Side-chain replacements in a minibinder against an Lrp/AsnC family regulator

The target was an Lrp/AsnC family transcriptional regulator from Mesorhizobium, or possibly one domain of it.

Target sequence: MKKFHAEDVIVDMSALDPKTFCKSITVVVTVELDCERLELVNHFKRAMHAAREVKQCYMVTGEVDFVLIVTVEDVEAFYVFVKKKLYSDSNVRKFNSMINIDLVKFEPRTTV

Starting binder sequence: PPNPEDDEDDPNGSVTVTTTYDIDEKGNLSAVVEASATSRASRFQRLAARLARAMRRLARRLAALR

Backbone model:
């Protein structure tokens, strides 16, 4: 695998390693559909069911139609998910993403 | 008296970044990014700002897909 080279940056690889853990982010997404026709709603449900990033999907009542719990490796993966699964669906009128990160105490250990 | 350095050790601090995306009738996307941290410790404030910048970049990339 080639490293990122926009600038000789090795910091992401100094995330050290295999014994670390999965650094993933969990995003709460709410979705409003434009039309509530059953066919279009079922299309969205099938797409969410098929998306590996979507760990939980709830159809709800109120101002939003769905609540999703999405887990991805990083912000770039979240961008790809949004592009391919939400923005691509013409029945999606509005969506909201919320990322919550609890900061466990990490001190960067980089140099001597 | 409170010591500003003590804020750097908030073990329960968290960061939240919320992005709201609206797609208009023509398919144009607009987005608003809001960021907050539950701790005043400067590292949580900096993380919130960095994540907000990343999410604003993401929103601009989506808007450019037209």
């Amino acid at each position: 695998m080639k490293k990122f080279h926009a600038e000789d940056v090795i910091v992401d690889m100094s995330a050290l390693d295999p014994k670390t853990f999965c650094k993933s982010i969990t995003v709460v997404v709410t979705v409003e559909l434009d039309c509530e026709r059953l066919e279009l709603v079922n299309h969205f449900k099938r797409a969410m069911h098929a998306a590996r990033e979507v760990k939980q999907c709830y159809m709800v009542t109120g101002e939003v139609d769905f609540v999703l719990i999405v887990t991805v490796e990083d912000v770039e993966a979240f961008y790809v998910f949004v592009k391919k699964k939400l923005y691509s669906d013409s029945n999606v009128r509005k969506f909201n993403s919320m990322i919550n990160i609890d900061l466990v105490k990490f001190e960067p250990r980089t140099t001597v | 008296p409170p010591n500003p350095e003590d804020d750097e050790d908030d073990p329960n601090g968290s960061v939240t970044v919320t992005t709201t995306y609206d797609i208009d009738e023509k398919g144009n996307l607009s987005a608003v990014v809001e960021a907050s941290a539950t701790s005043r410790a400067s590292r949580f404030q900096r993380l919130a700002a960095r994540l907000a910048r990343a999410m604003r970049r993401l929103a601009r990339r989506l808007a450019a897909l037209r």

All structures and binding effects described here were predicted by computation, and none was measured.

1. The first replacement was L29I, in the binder's second strand, where leucine had rested against target Y87. By the model, this variant was more likely to bind than the starting design, and it became the parent, the design to which further replacements were made. Isoleucine kept Y87 and also reached target F95, so its branched shape may have fitted these aromatic rings better.

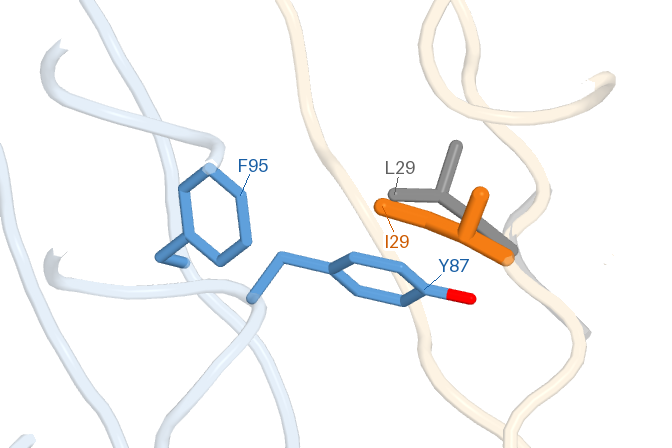
L29I beside target Y87 and F95, with the old side chain gray, the new one orange and target residues blue. Dashes in these pictures mark polar contacts in a single prediction; the description keeps to bonds found in a majority of the models.

2. P11V and G27L were made together. Binder P11, in the first helix, had grazed target L103 and V104, while the backbone of G27 hydrogen-bonded to target Y87. Predicted binding became far less likely, and the parent was kept. No reliable pose emerged. Leucine may have strained a backbone shape suited to glycine, although P11V could also have contributed.

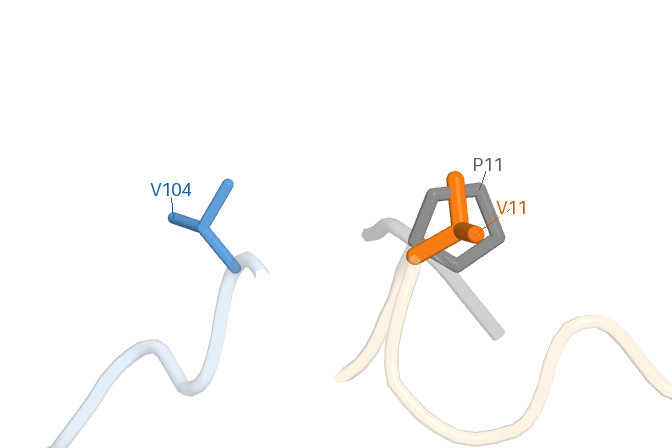
P11V near target V104, overlaid on the parent's pose.

3. R66N altered the binder's last residue, which had only brushed target Y87. The model rated the variant more likely to bind, and it was carried forward. Asparagine touched Y87 just as lightly. Binder I23 shifted its packing from target Y87 to F95, and I29 lost F95, an exchange that did not clearly explain the gain.

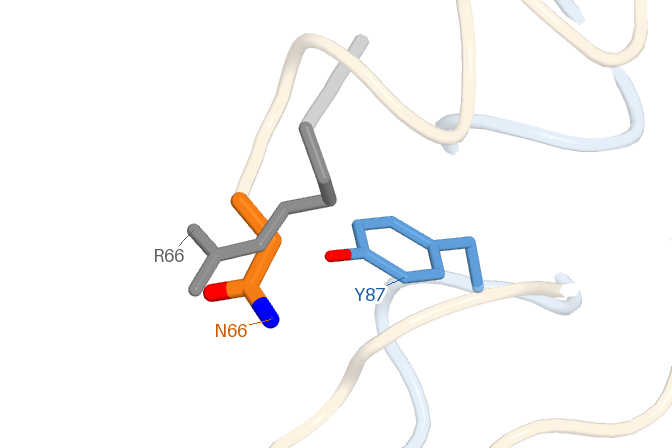
R66N beside target Y87.

4. The next variant combined V15R, L65V and N66Y. In the binder's first strand, V15 had paired through its backbone with target I101; L65, late in the second helix, had packed against target K83 and Y87, and N66 had grazed Y87. This design was much less likely to bind, by the model, and was dropped. It had no dependable pose. A charge beside hydrophobic I101 or shorter reach at position 65 were plausible causes, neither tested alone.

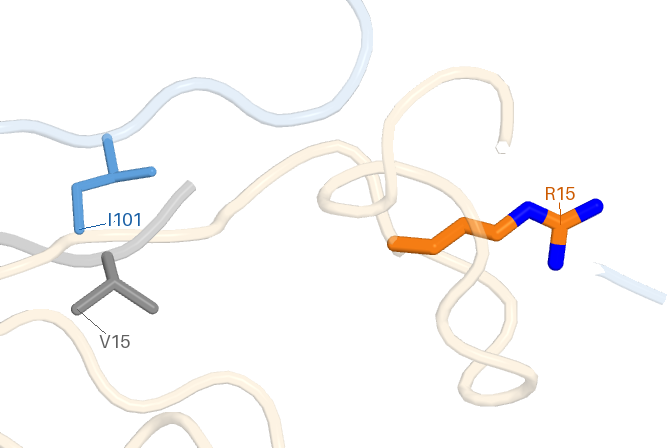
V15R near target I101, overlaid on the parent's pose.

5. P4S and R43N changed the binder's opening loop and second helix, at positions without persistent target contact. The modelled likelihood of binding fell, so the parent stood. N43 now lay against target F106 and binder N66 hydrogen-bonded to target Y87, but binder I23 lost target F95. That hydrophobic loss may have outweighed the new contacts.

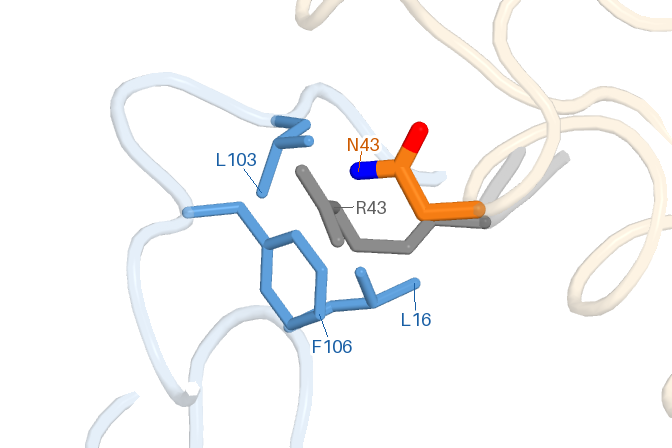
R43N with target L16, L103 and F106, the parent overlaid on the variant's pose.

6. D22A, A54R and M55D came together. Binder D22, in the first strand, had lain against target K94. In the second helix, A54 had touched target V75, and M55 had packed against V75, F78 and I99. The model judged binding far less likely, and the variant was discarded. No pose was assigned with confidence. Placing charges against this hydrophobic patch was probably costly, though the effect of D22A could not be separated.

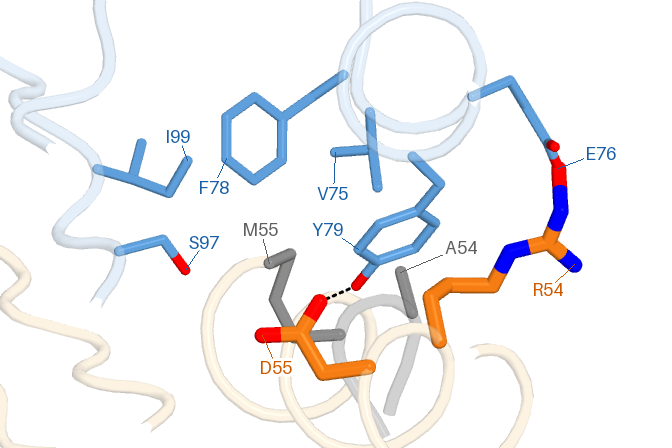
M55D and A54R near target V75, F78 and I99.

7. P11L was paired with F44V. Binder P11 had skimmed target L103, and F44, in the second helix, had packed against it. The variant was more likely to bind, by the model, and became the parent. The pose shifted, with V44 still on L103 and L11 lightly touching target residues L103 to F106. A smaller residue at 44 may have let the binder settle differently, but neither replacement could be credited alone.

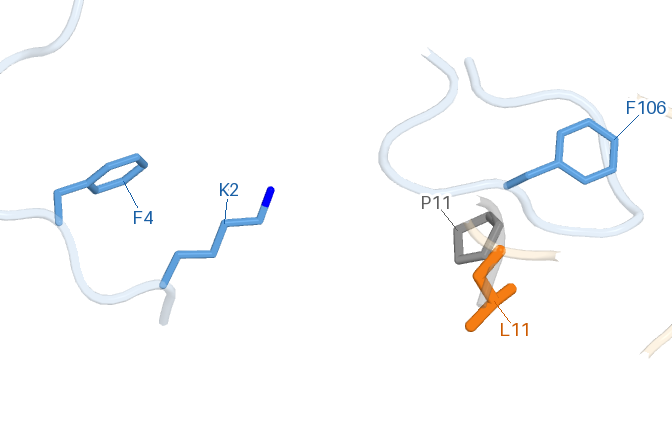
P11L with target K2, F4 and F106.

8. S14N and L65D followed. Binder S14, in the first strand, had rested on target D102, and L65 on target K83 and Y87. Binding was predicted to be much less likely, and neither was retained. N14 hydrogen-bonded to target N100, while D65 formed a hydrogen bond with target Y79 and a salt bridge with K83. These polar bonds, which compete with water, apparently did not compensate for the lost packing.

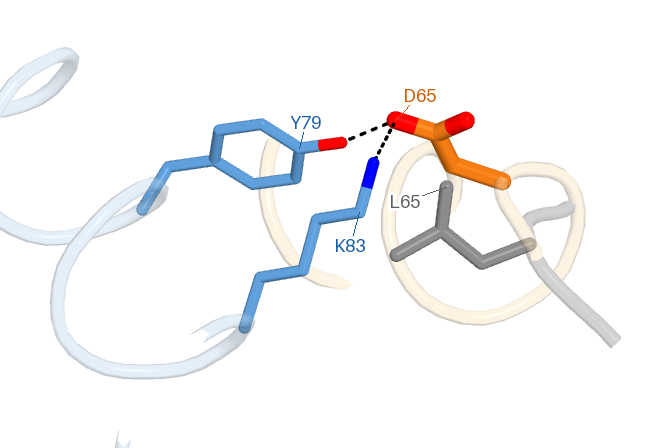
L65D with target Y79 and K83, the parent overlaid on the variant's pose.

9. D7E was combined with L58A. Binder D7, in the first helix, had no lasting target contact, whereas L58, in the second, had packed against target F78 and Y79. By the model, the variant was about as likely to bind as the parent, which was kept. A58 retained only Y79, and binder T20 lost its packing on target K94. Binder L47 gained target I101 and N66 hydrogen-bonded to Y87, perhaps balancing the losses.

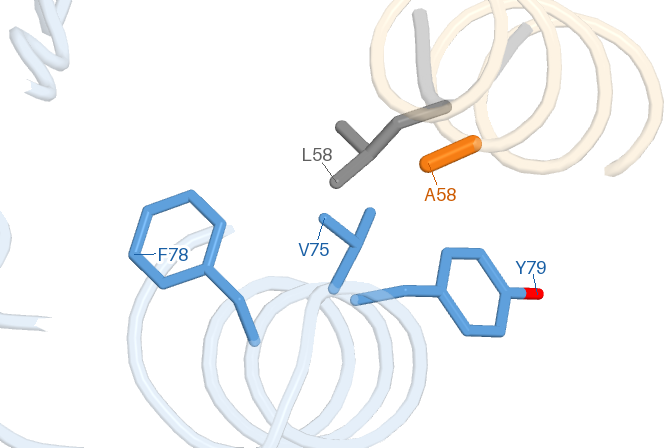
L58A, made with D7E, beside target V75, F78 and Y79.

10. L58A, at the same contact with target F78 and Y79, was next joined by P1N and A48K, at binder loop and helix positions that had made no regular target contact. This combination was more likely to bind, according to the model, and all three replacements were carried forward. Again A58 kept only Y79, L47 gained target I101 and T20 lost its packing on target K94. Neither N1 nor K48 engaged the target steadily, so the contacts left the difference from the previous variant unexplained.

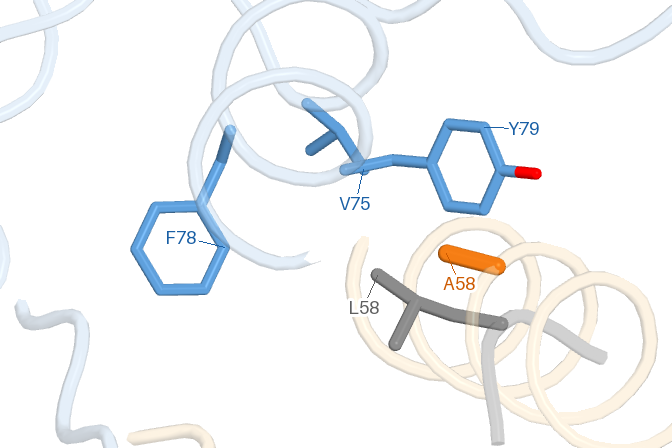
L58A, made with P1N and A48K, beside target V75, F78 and Y79.

11. R57T replaced an arginine in the binder's second helix that had just reached target H5. The predicted chance of binding was essentially unchanged, and the parent remained. Threonine made no steady contact, suggesting that the touch on H5 had mattered little.

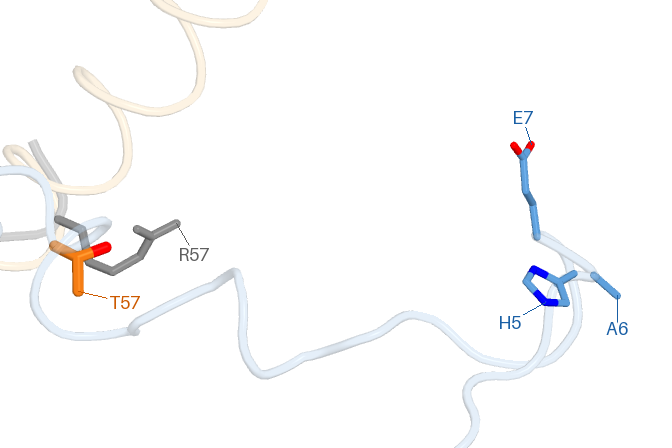
R57T near target H5, A6 and E7.

12. L62D changed a leucine in the binder's second helix that had packed against target Y79, V82 and K83. The model made this variant far less likely to bind, and it was rejected. No trustworthy pose was found. Aspartate, short and charged, presumably could not cover this largely nonpolar surface, even with a lysine nearby.

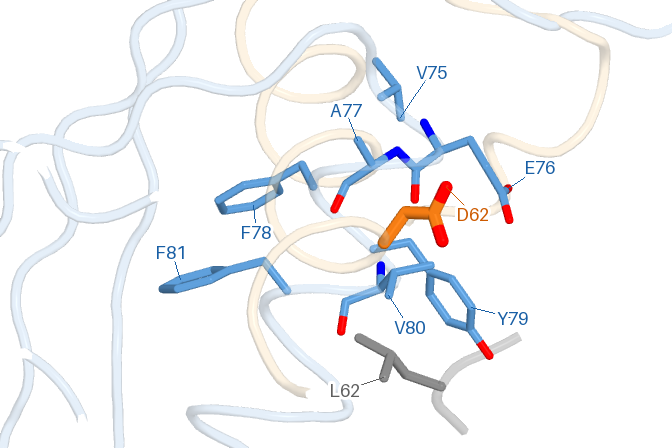
L62D near target F78, Y79 and V80, overlaid on the parent's pose.

13. R43N was tried with R57N. In this parent, the two helical arginines had grazed target L103 and H5, respectively. The computed likelihood of binding dropped sharply, and the parent was kept. The pose was uncertain, and such faint contacts did not account for the fall. Asparagine favors helices less than arginine does, so the pair may have destabilized the binder's second helix.

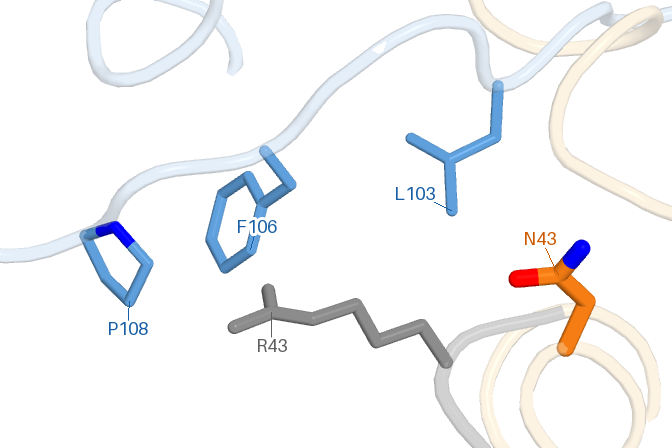
R43N near target L103, F106 and P108, overlaid on the parent's pose.

14. L11N, E25P and I29L were introduced together. Binder L11 and the loop residue E25 had no steady target contact in this parent, while I29 was again packed against both target Y87 and F95. The variant was much less likely to bind, by the model, and was set aside. L29 kept only Y87, and binder I23 lost target V92. This agreed with the earlier preference for isoleucine, although proline might also have distorted the loop between the strands.

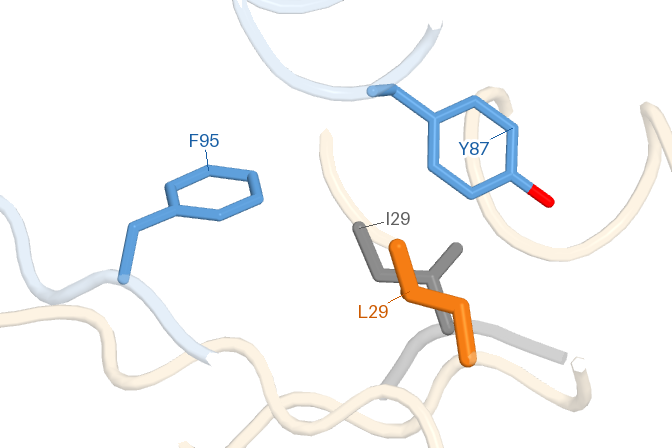
I29L beside target Y87 and F95.

15. G13V, T16L and Y21H all fell in the binder's first strand. G13 had formed backbone hydrogen bonding with target L103; T16 had packed on target M98 and hydrogen-bonded to N100; Y21 had both paired with and packed against target F95. The model considered binding far less likely, leaving the parent in place. No convincing pose remained. Crowding at 13, the missing hydroxyl at 16 or a smaller, more polar ring at 21 could each have disturbed the strand pairing.

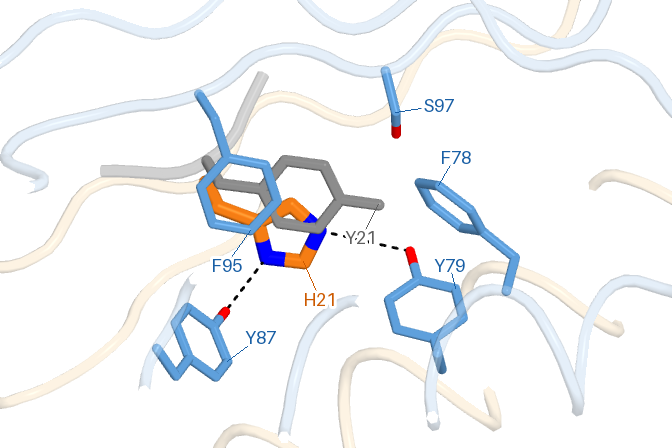
Y21H near target F78, Y87 and F95.

16. L62A shortened the binder leucine that had rested on target Y79, V82 and K83. By the model, the variant was far less likely to bind, and it was not adopted. It too lacked a reliable pose. Because alanine is uncharged and favors helices, the simplest explanation for both results at this position was the loss of leucine's hydrophobic bulk.

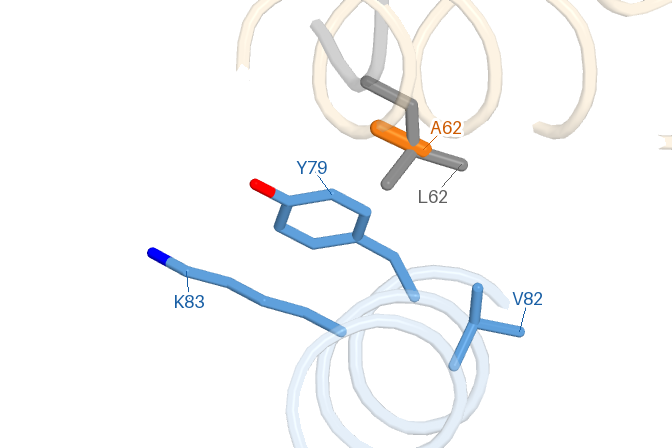
L62A beside target Y79, V82 and K83.

The best design overall was variant 10, carrying P1N, P11L, L29I, F44V, A48K, L58A and R66N. By the model, it was far more likely to bind than the starting design, and its interface was predicted with confidence.

Final binder sequence: NPNPEDDEDDLNGSVTVTTTYDIDEKGNISAVVEASATSRASRVQRLKARLARAMRRAARRLAALN

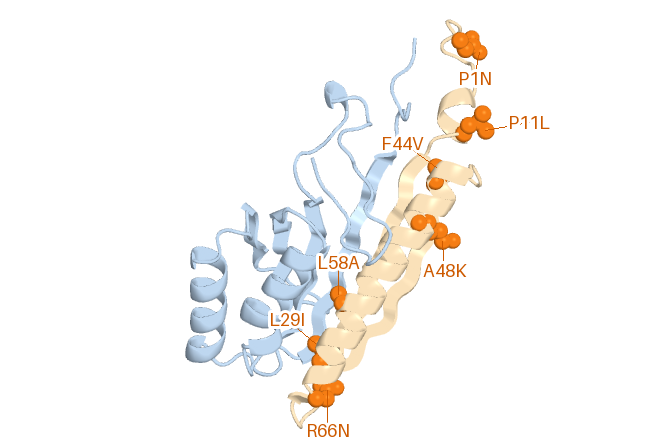
The final complex, with the target pale blue, the binder pale orange and side chains that differ from the start as orange spheres.

Against this target, the predictions favored a binder strand, residues 13 to 23, paired backbone to backbone with the target strand from L103 to R93. Binder T16 and T20 added hydrogen bonds to target N100 and N96, while Y21, I23 and I29 supplied nonpolar packing around target Y87 and F95. Isoleucine was preferred to leucine at 29.

The predictions also favored a hydrophobic helix face, with binder V44, L47, L51, A54 and M55 covering target L103, I101, I99, V75 and F78, and L62 and L65 lying along the target helix from Y79 to Y87. Binder R61 added a salt bridge to target E76. The clearest requirement was a bulky nonpolar side chain at 62, whereas 58 accepted alanine and 57 threonine. Aspartate or alanine at 62 should be avoided. On weaker evidence from combined replacements, so should charges at 15, 54, 55 and 65, asparagine at 43, and larger residues in place of G13 and G27.